# Designing a nanobody against a VOC domain protein

Our target is a VOC domain-containing protein from Alphaproteobacteria, possibly one domain of a longer chain.

Target sequence: MHLRLELFVDDVPRSLAFYVDVLGFAVAAEGEGDYVQLHRGAAVLSLNRREGLPDDHPVQAAPGIPLGKGIEIVLQVDDIVRLHESVRASGWPLAAPLMRRPWDCADFRLVDPDGYYLRLTD

The site centres on a strand carrying Met99, Arg100 and Arg101, with Ala95 to Leu98 in the loop before it and Pro102 and Trp103 in the loop after. Arg109, Tyr117 and Glu72 lie nearby.

Our binder is a nanobody, numbered sequentially rather than by an antibody scheme.

Starting sequence: DVQLVESGGGLVNPGGSLRLSCAASGRTFSDLAMGWFRQAPGKEREFVVAIYADGGTSDAVSLEGRFTISRDNAKNTVYLQINSLRPEDTAVYYCASVEDRPGYEVDLERDFDYWGQGTLVTVSS

At the outset, its Asp59 and Val61 form backbone hydrogen bonds with the target's Arg100 and Leu98, while acidic residues in CDR3 meet the target's arginines. Nothing here is measured in a lab: the structures are predicted, and each effect is judged by how a model rates the interface.

## 1. Position 105

We begin in CDR3, with aspartate in place of Glu105. Predicted affinity is about the same, so we keep the starting design. The shorter acid still touches the target's Trp103 and pairs with Arg109, but gives up packing on Arg101 and a salt bridge to Arg119. Those two contacts seem dispensable.

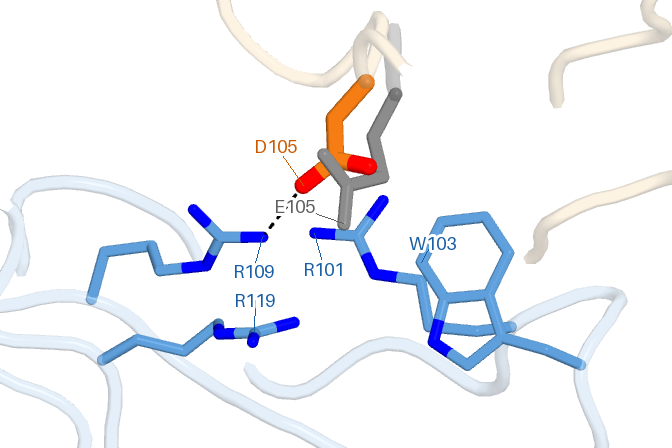
Aspartate replaces Glu105 near the target's Arg101, Trp103, Arg109 and Arg119, with the old side chain gray, the new one orange and target residues blue. These views use one predicted model apiece and draw its polar contacts as dashes; the description keeps to bonds found in a majority of the models.

## 2. Positions 52, 58 and 107

This candidate has asparagine in place of Tyr52 and glycine in place of Ser58, both in CDR2, plus serine in place of Asp107 in CDR3. It scores far below the starting design, and the model cannot place it confidently. Tyr52 had rested on the target's Pro102, and Asp107 had paired with Arg101 and Arg109, but we cannot apportion the blame.

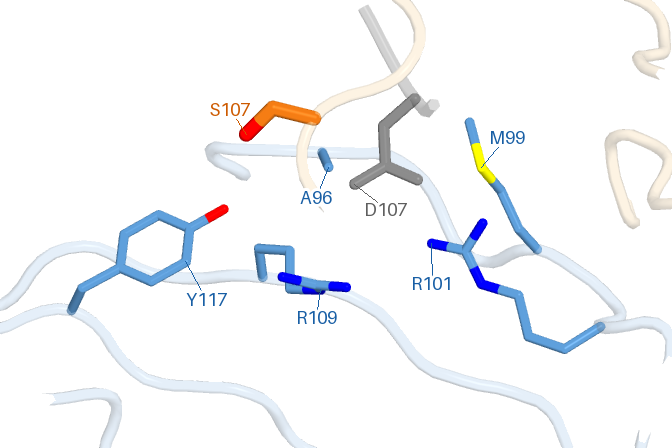
Serine replaces Asp107, overlaid on the earlier pose near the target's Met99, Arg101 and Arg109.

## 3. Position 58

With aspartate in place of Ser58, predicted affinity is lower. The serine only grazed the target, whereas the aspartate packs against Arg101 and forms a salt bridge with it. The contacts don't explain the drop, and they warn us that an extra charge pair need not help.

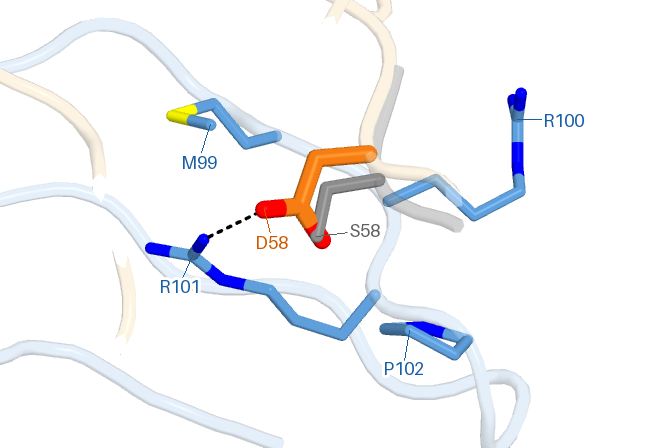
Aspartate replaces Ser58 beside the target's Met99 to Pro102.

## 4. Positions 52, 57 and 106

Next come lysine in place of Tyr52, aspartate in place of Thr57 and isoleucine in place of Val106. The candidate scores far below the start, with no reliable pose. Of the original residues, only Tyr52 made substantial contact. Trading its ring for a positive charge near the target's Arg101 is a plausible cause, though untested alone.

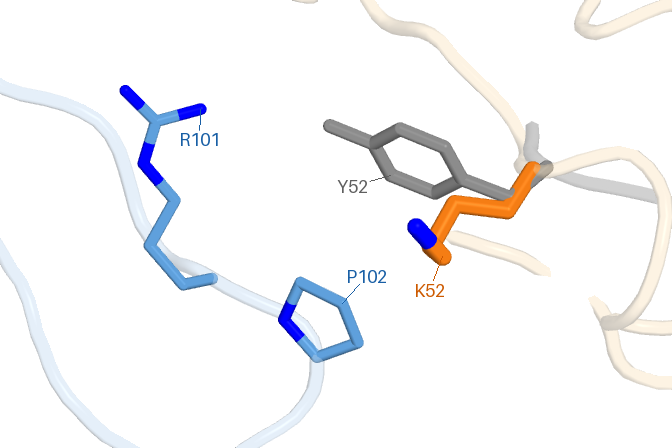
Lysine replaces Tyr52, overlaid on the earlier pose near the target's Arg101 and Pro102.

## 5. Position 57

Asparagine in place of Thr57 leaves predicted affinity essentially unchanged, and we pass it over. Either residue just brushes the target. Elsewhere, the binder's Tyr104 settles against the target's Pro102 and Trp103, while its Glu105 loses the salt bridge to Arg109. The gains and losses may cancel.

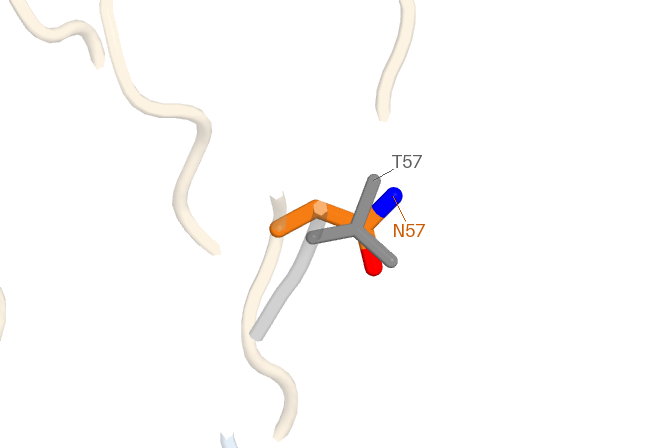
Asparagine replaces Thr57, with no target residue close enough to draw.

## 6. Position 107

Now we put asparagine in place of Asp107. Predicted affinity is higher, making this the best design so far. The amide keeps the packing on the target's Met99 and exchanges salt bridges to Arg101 and Arg109 for a hydrogen bond to Arg101. The binder's Val106 also gains a backbone hydrogen bond to Arg101, and its Leu108 reaches Ala95. Perhaps the loop sits better this way.

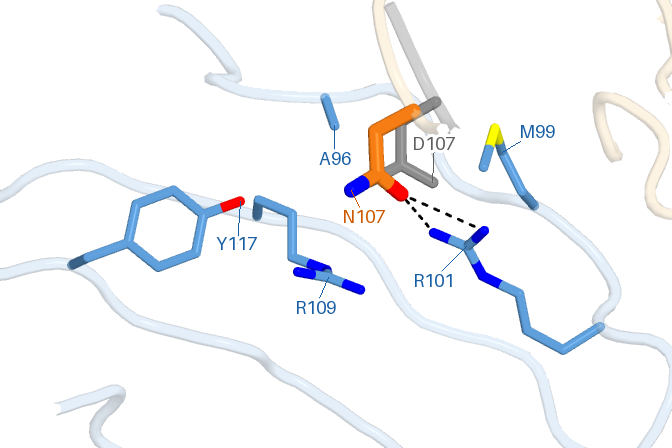
Asparagine replaces Asp107 among the target's Ala96, Met99, Arg101, Arg109 and Tyr117.

## 7. Position 57

Glycine in place of Thr57 scores below the best design so far. Contact with the target is marginal before and after, so it offers no explanation. Glycine's flexibility might loosen CDR2.

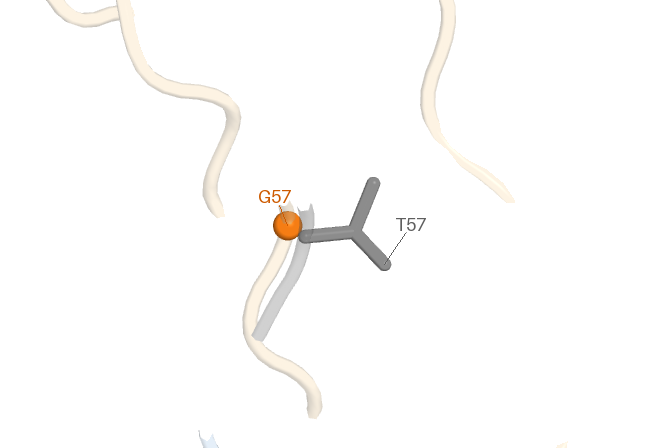
Glycine replaces Thr57, with no target residue in drawing range.

## 8. Position 57

What about alanine in place of Thr57? It scores level with the best design so far, and threonine stays. Alanine also merely skims the target, and the binder's Leu108 slips off Ala95 at no evident cost. With both alanine and asparagine tolerated, this position may need only a backbone less flexible than glycine's.

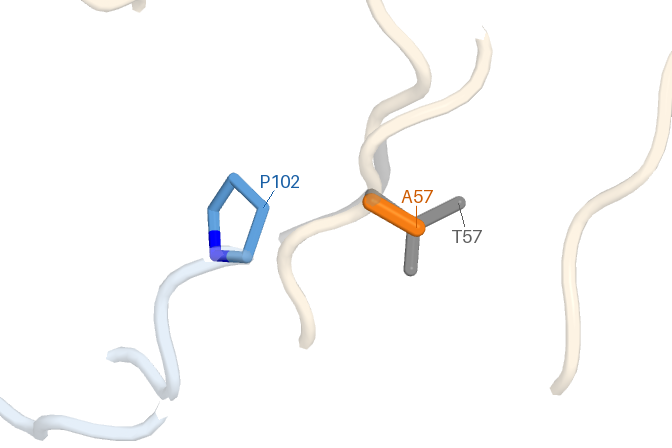
Alanine replaces Thr57 near the target's Pro102.

## 9. Position 105

With valine in place of Glu105, predicted affinity is far lower, and no convincing pose emerges. The glutamate had lain against the target's Arg101 and Trp103 and paired with Arg109. Valine cannot form that salt bridge, and branching next to the backbone may also suit the loop poorly. This candidate cannot separate charge from shape.

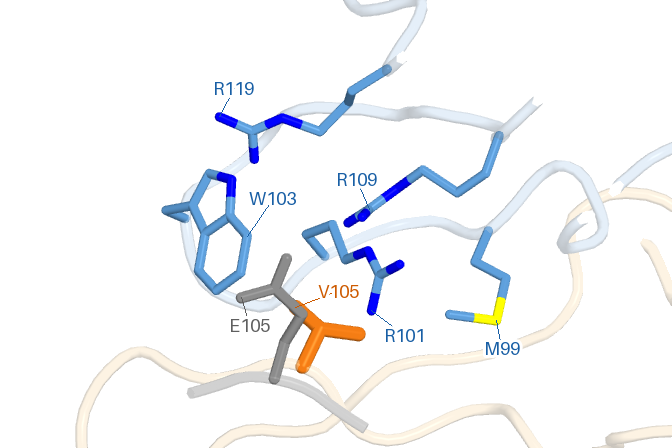
Valine replaces Glu105, overlaid on the earlier pose near the target's Arg101, Trp103 and Arg109.

## 10. Positions 58, 59 and 107

Here we have phenylalanine in place of Ser58, asparagine in place of Asp59 and glutamate in place of Asn107. The candidate scores above the best design so far, and all three changes go forward.

Where serine hardly made contact, Phe58 lies against the target's Met99 and Arg101, whose long side chains suit an aromatic ring. Asn59 keeps the backbone bond to the target's Arg100, and the binder's framework Glu64 takes over the salt bridge there. Glu107 leaves the target's Met99 and Arg101 to pair with Arg109 and hydrogen-bond to Tyr117, despite approaching the like-charged Glu72. The credit belongs to the set.

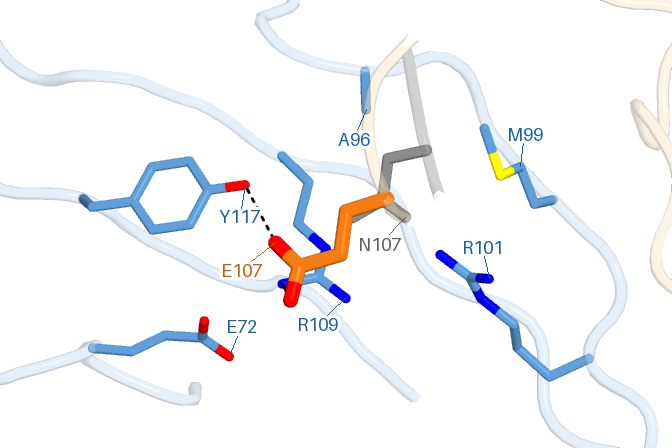
Glutamate replaces Asn107 near the target's Glu72, Arg109 and Tyr117.

## 11. Position 52

Tryptophan in place of Tyr52 gives a far lower predicted affinity. Tyrosine packed against the target's Pro102, while the larger ring scarcely reaches it. Aromatic rings often stack well on proline, but here the particular fit appears to matter.

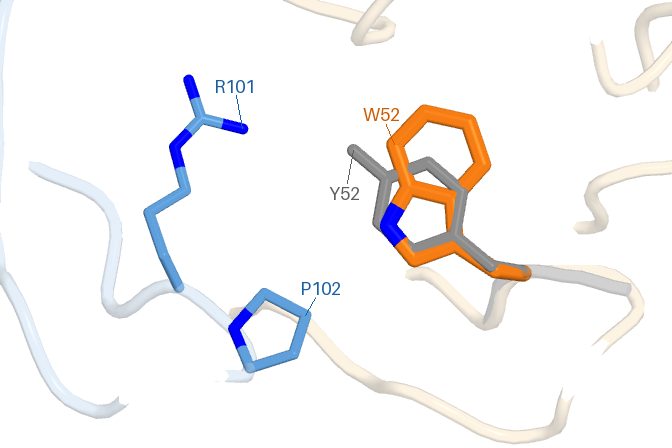
Tryptophan replaces Tyr52 beside the target's Arg101 and Pro102.

## 12. Positions 52, 57 and 106

This candidate combines asparagine in place of Tyr52, isoleucine in place of Thr57 and threonine in place of Val106. It scores below the best design so far. Position 57 stays peripheral, but Asn52 loses the target's Pro102 and Thr106 loses the backbone bond to Arg101. Either loss could contribute.

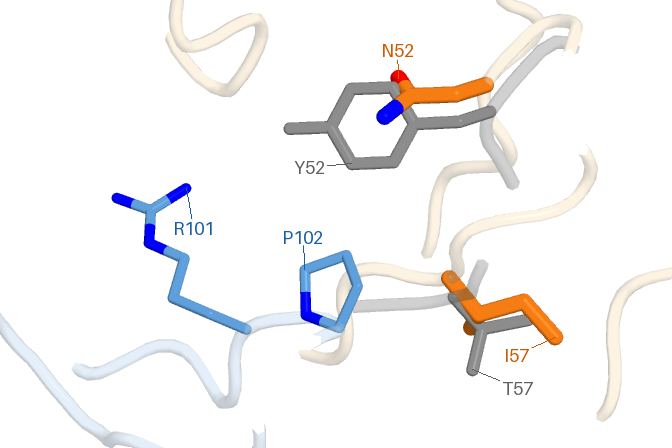
Isoleucine replaces Thr57 and asparagine replaces Tyr52 near the target's Arg101 and Pro102.

## 13. Position 105

Put leucine in place of Glu105, and predicted affinity holds steady, so glutamate remains. In this design the glutamate's only steady contact is with the target's Trp103, which leucine preserves. Charge seems optional here. Valine's earlier result may reflect its shape, or a design in which Glu105 still paired with the target's Arg109.

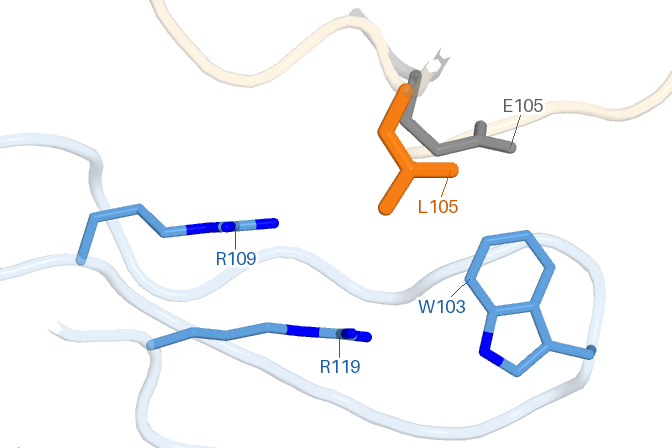
Leucine replaces Glu105 near the target's Trp103, Arg109 and Arg119.

## 14. Positions 58, 59 and 108

We take leucine in place of Phe58, tyrosine in place of Asn59 and isoleucine in place of Leu108. Predicted affinity comes out lower. Leu58 touches the target's Arg101 but no longer Met99. Tyr59 keeps the backbone bond and packs on Arg100, while the binder's Glu64 stops packing there. Ile108 retains the target's Ala96. Reduced cover over Met99 is one possible cause.

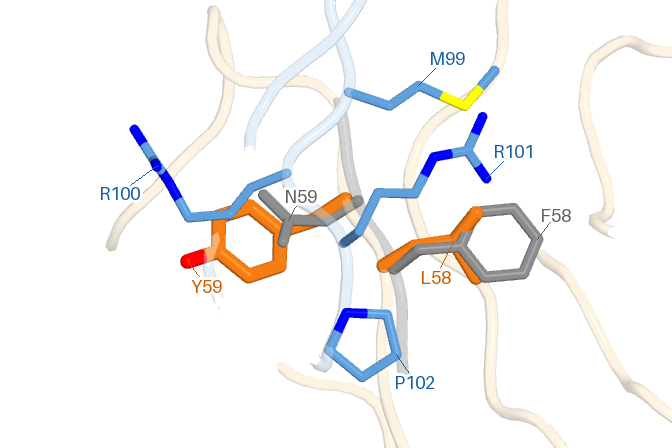
Leucine replaces Phe58 and tyrosine replaces Asn59 along the target's Met99 to Pro102.

## 15. Position 52

Glycine in place of Tyr52 scores far below the best design so far. Without a side chain, the position has no lasting contact with the target. The binder's Phe58 now reaches Pro102, but apparently cannot stand in for the tyrosine, and its Glu107 loses packing on the target's Arg109.

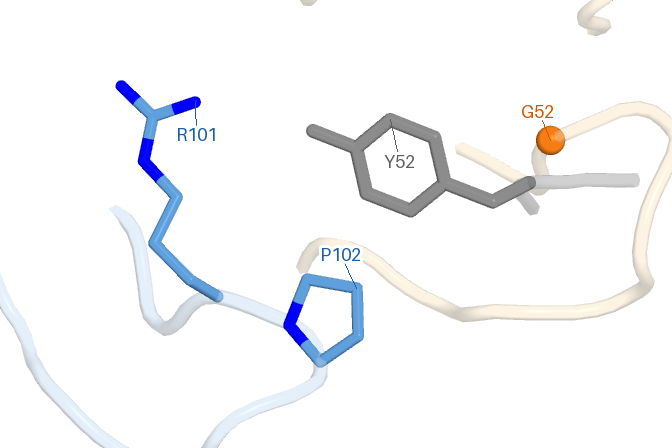
Glycine replaces Tyr52 near the target's Arg101 and Pro102.

## 16. Positions 52, 56 and 58

These changes all fall in CDR2: glutamine in place of Tyr52, asparagine in place of Gly56 and serine in place of Phe58. Predicted affinity is far lower. Asn56 picks up the target's Pro102, but Gln52 lets go of it and Ser58 only grazes the strand. The binder's Val106 also loses its bond to the target's Arg101. Removing both rings probably costs more than the new contact returns.

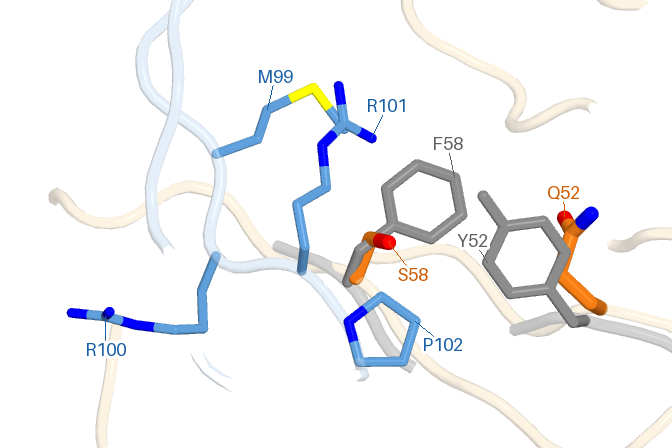
Serine replaces Phe58 and glutamine replaces Tyr52 beside the target's Met99 to Pro102.

## 17. Position 110

With glycine in place of Arg110 in CDR3, predicted affinity is higher, and we keep the change. Neither residue holds a steady contact with the target, but the binder's Leu108 shifts from the target's Ala96 to Tyr117. The effect looks indirect: glycine may let the loop settle, or shedding a positive charge may help beside an arginine-rich site.

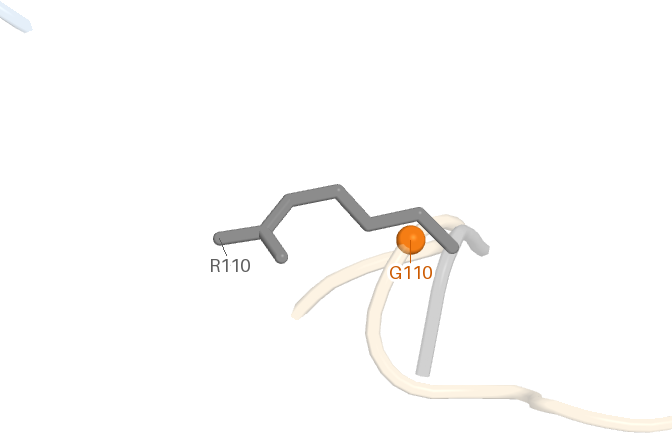
Glycine replaces Arg110, with no target residue near enough to draw.

## What this target wants

The best design overall is candidate 17, which differs from the start by Phe58, Asn59, Glu107 and Gly110. It scores far above the starting design, though confidence in its predicted interface is only moderate.

Final sequence: DVQLVESGGGLVNPGGSLRLSCAASGRTFSDLAMGWFRQAPGKEREFVVAIYADGGTFNAVSLEGRFTISRDNAKNTVYLQINSLRPEDTAVYYCASVEDRPGYEVELEGDFDYWGQGTLVTVSS

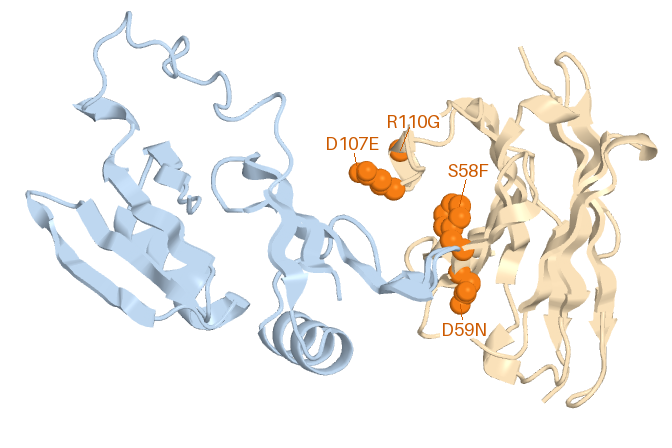
The final complex has the target in pale blue, the binder in pale orange and side chains that differ from the start as orange spheres.

The predictions favor a binder that follows the target's strand, with backbone hydrogen bonds from its positions 59 and 61 to Arg100 and Leu98, and from Val106 to Arg101. Around these sit aromatic rings: the binder's Phe47 on Pro97 and Met99, its Phe58 on Met99 and Arg101, and its Tyr52 on Pro102. That tyrosine has the clearest support, since every candidate replacing it scores lower.

The favored design also has acids in particular places, with its Glu64 meeting the target's Arg100 and its Glu107 reaching Arg109 and Tyr117, although Phe58, Asn59 and Glu107 are supported only as a group. Binder position 105 needs to rest on the target's Trp103, as glutamate, aspartate or leucine can. Leu108 supplies hydrophobic packing on the target's Ala95, Arg109 and Tyr117, and glycine is preferred to arginine at binder position 110.

The predictions argue against replacing Tyr52, and against glycine at 57, aspartate at 58 and valine at 105. On this arginine-rich surface, they appear to reward a close fit more than simply adding salt bridges.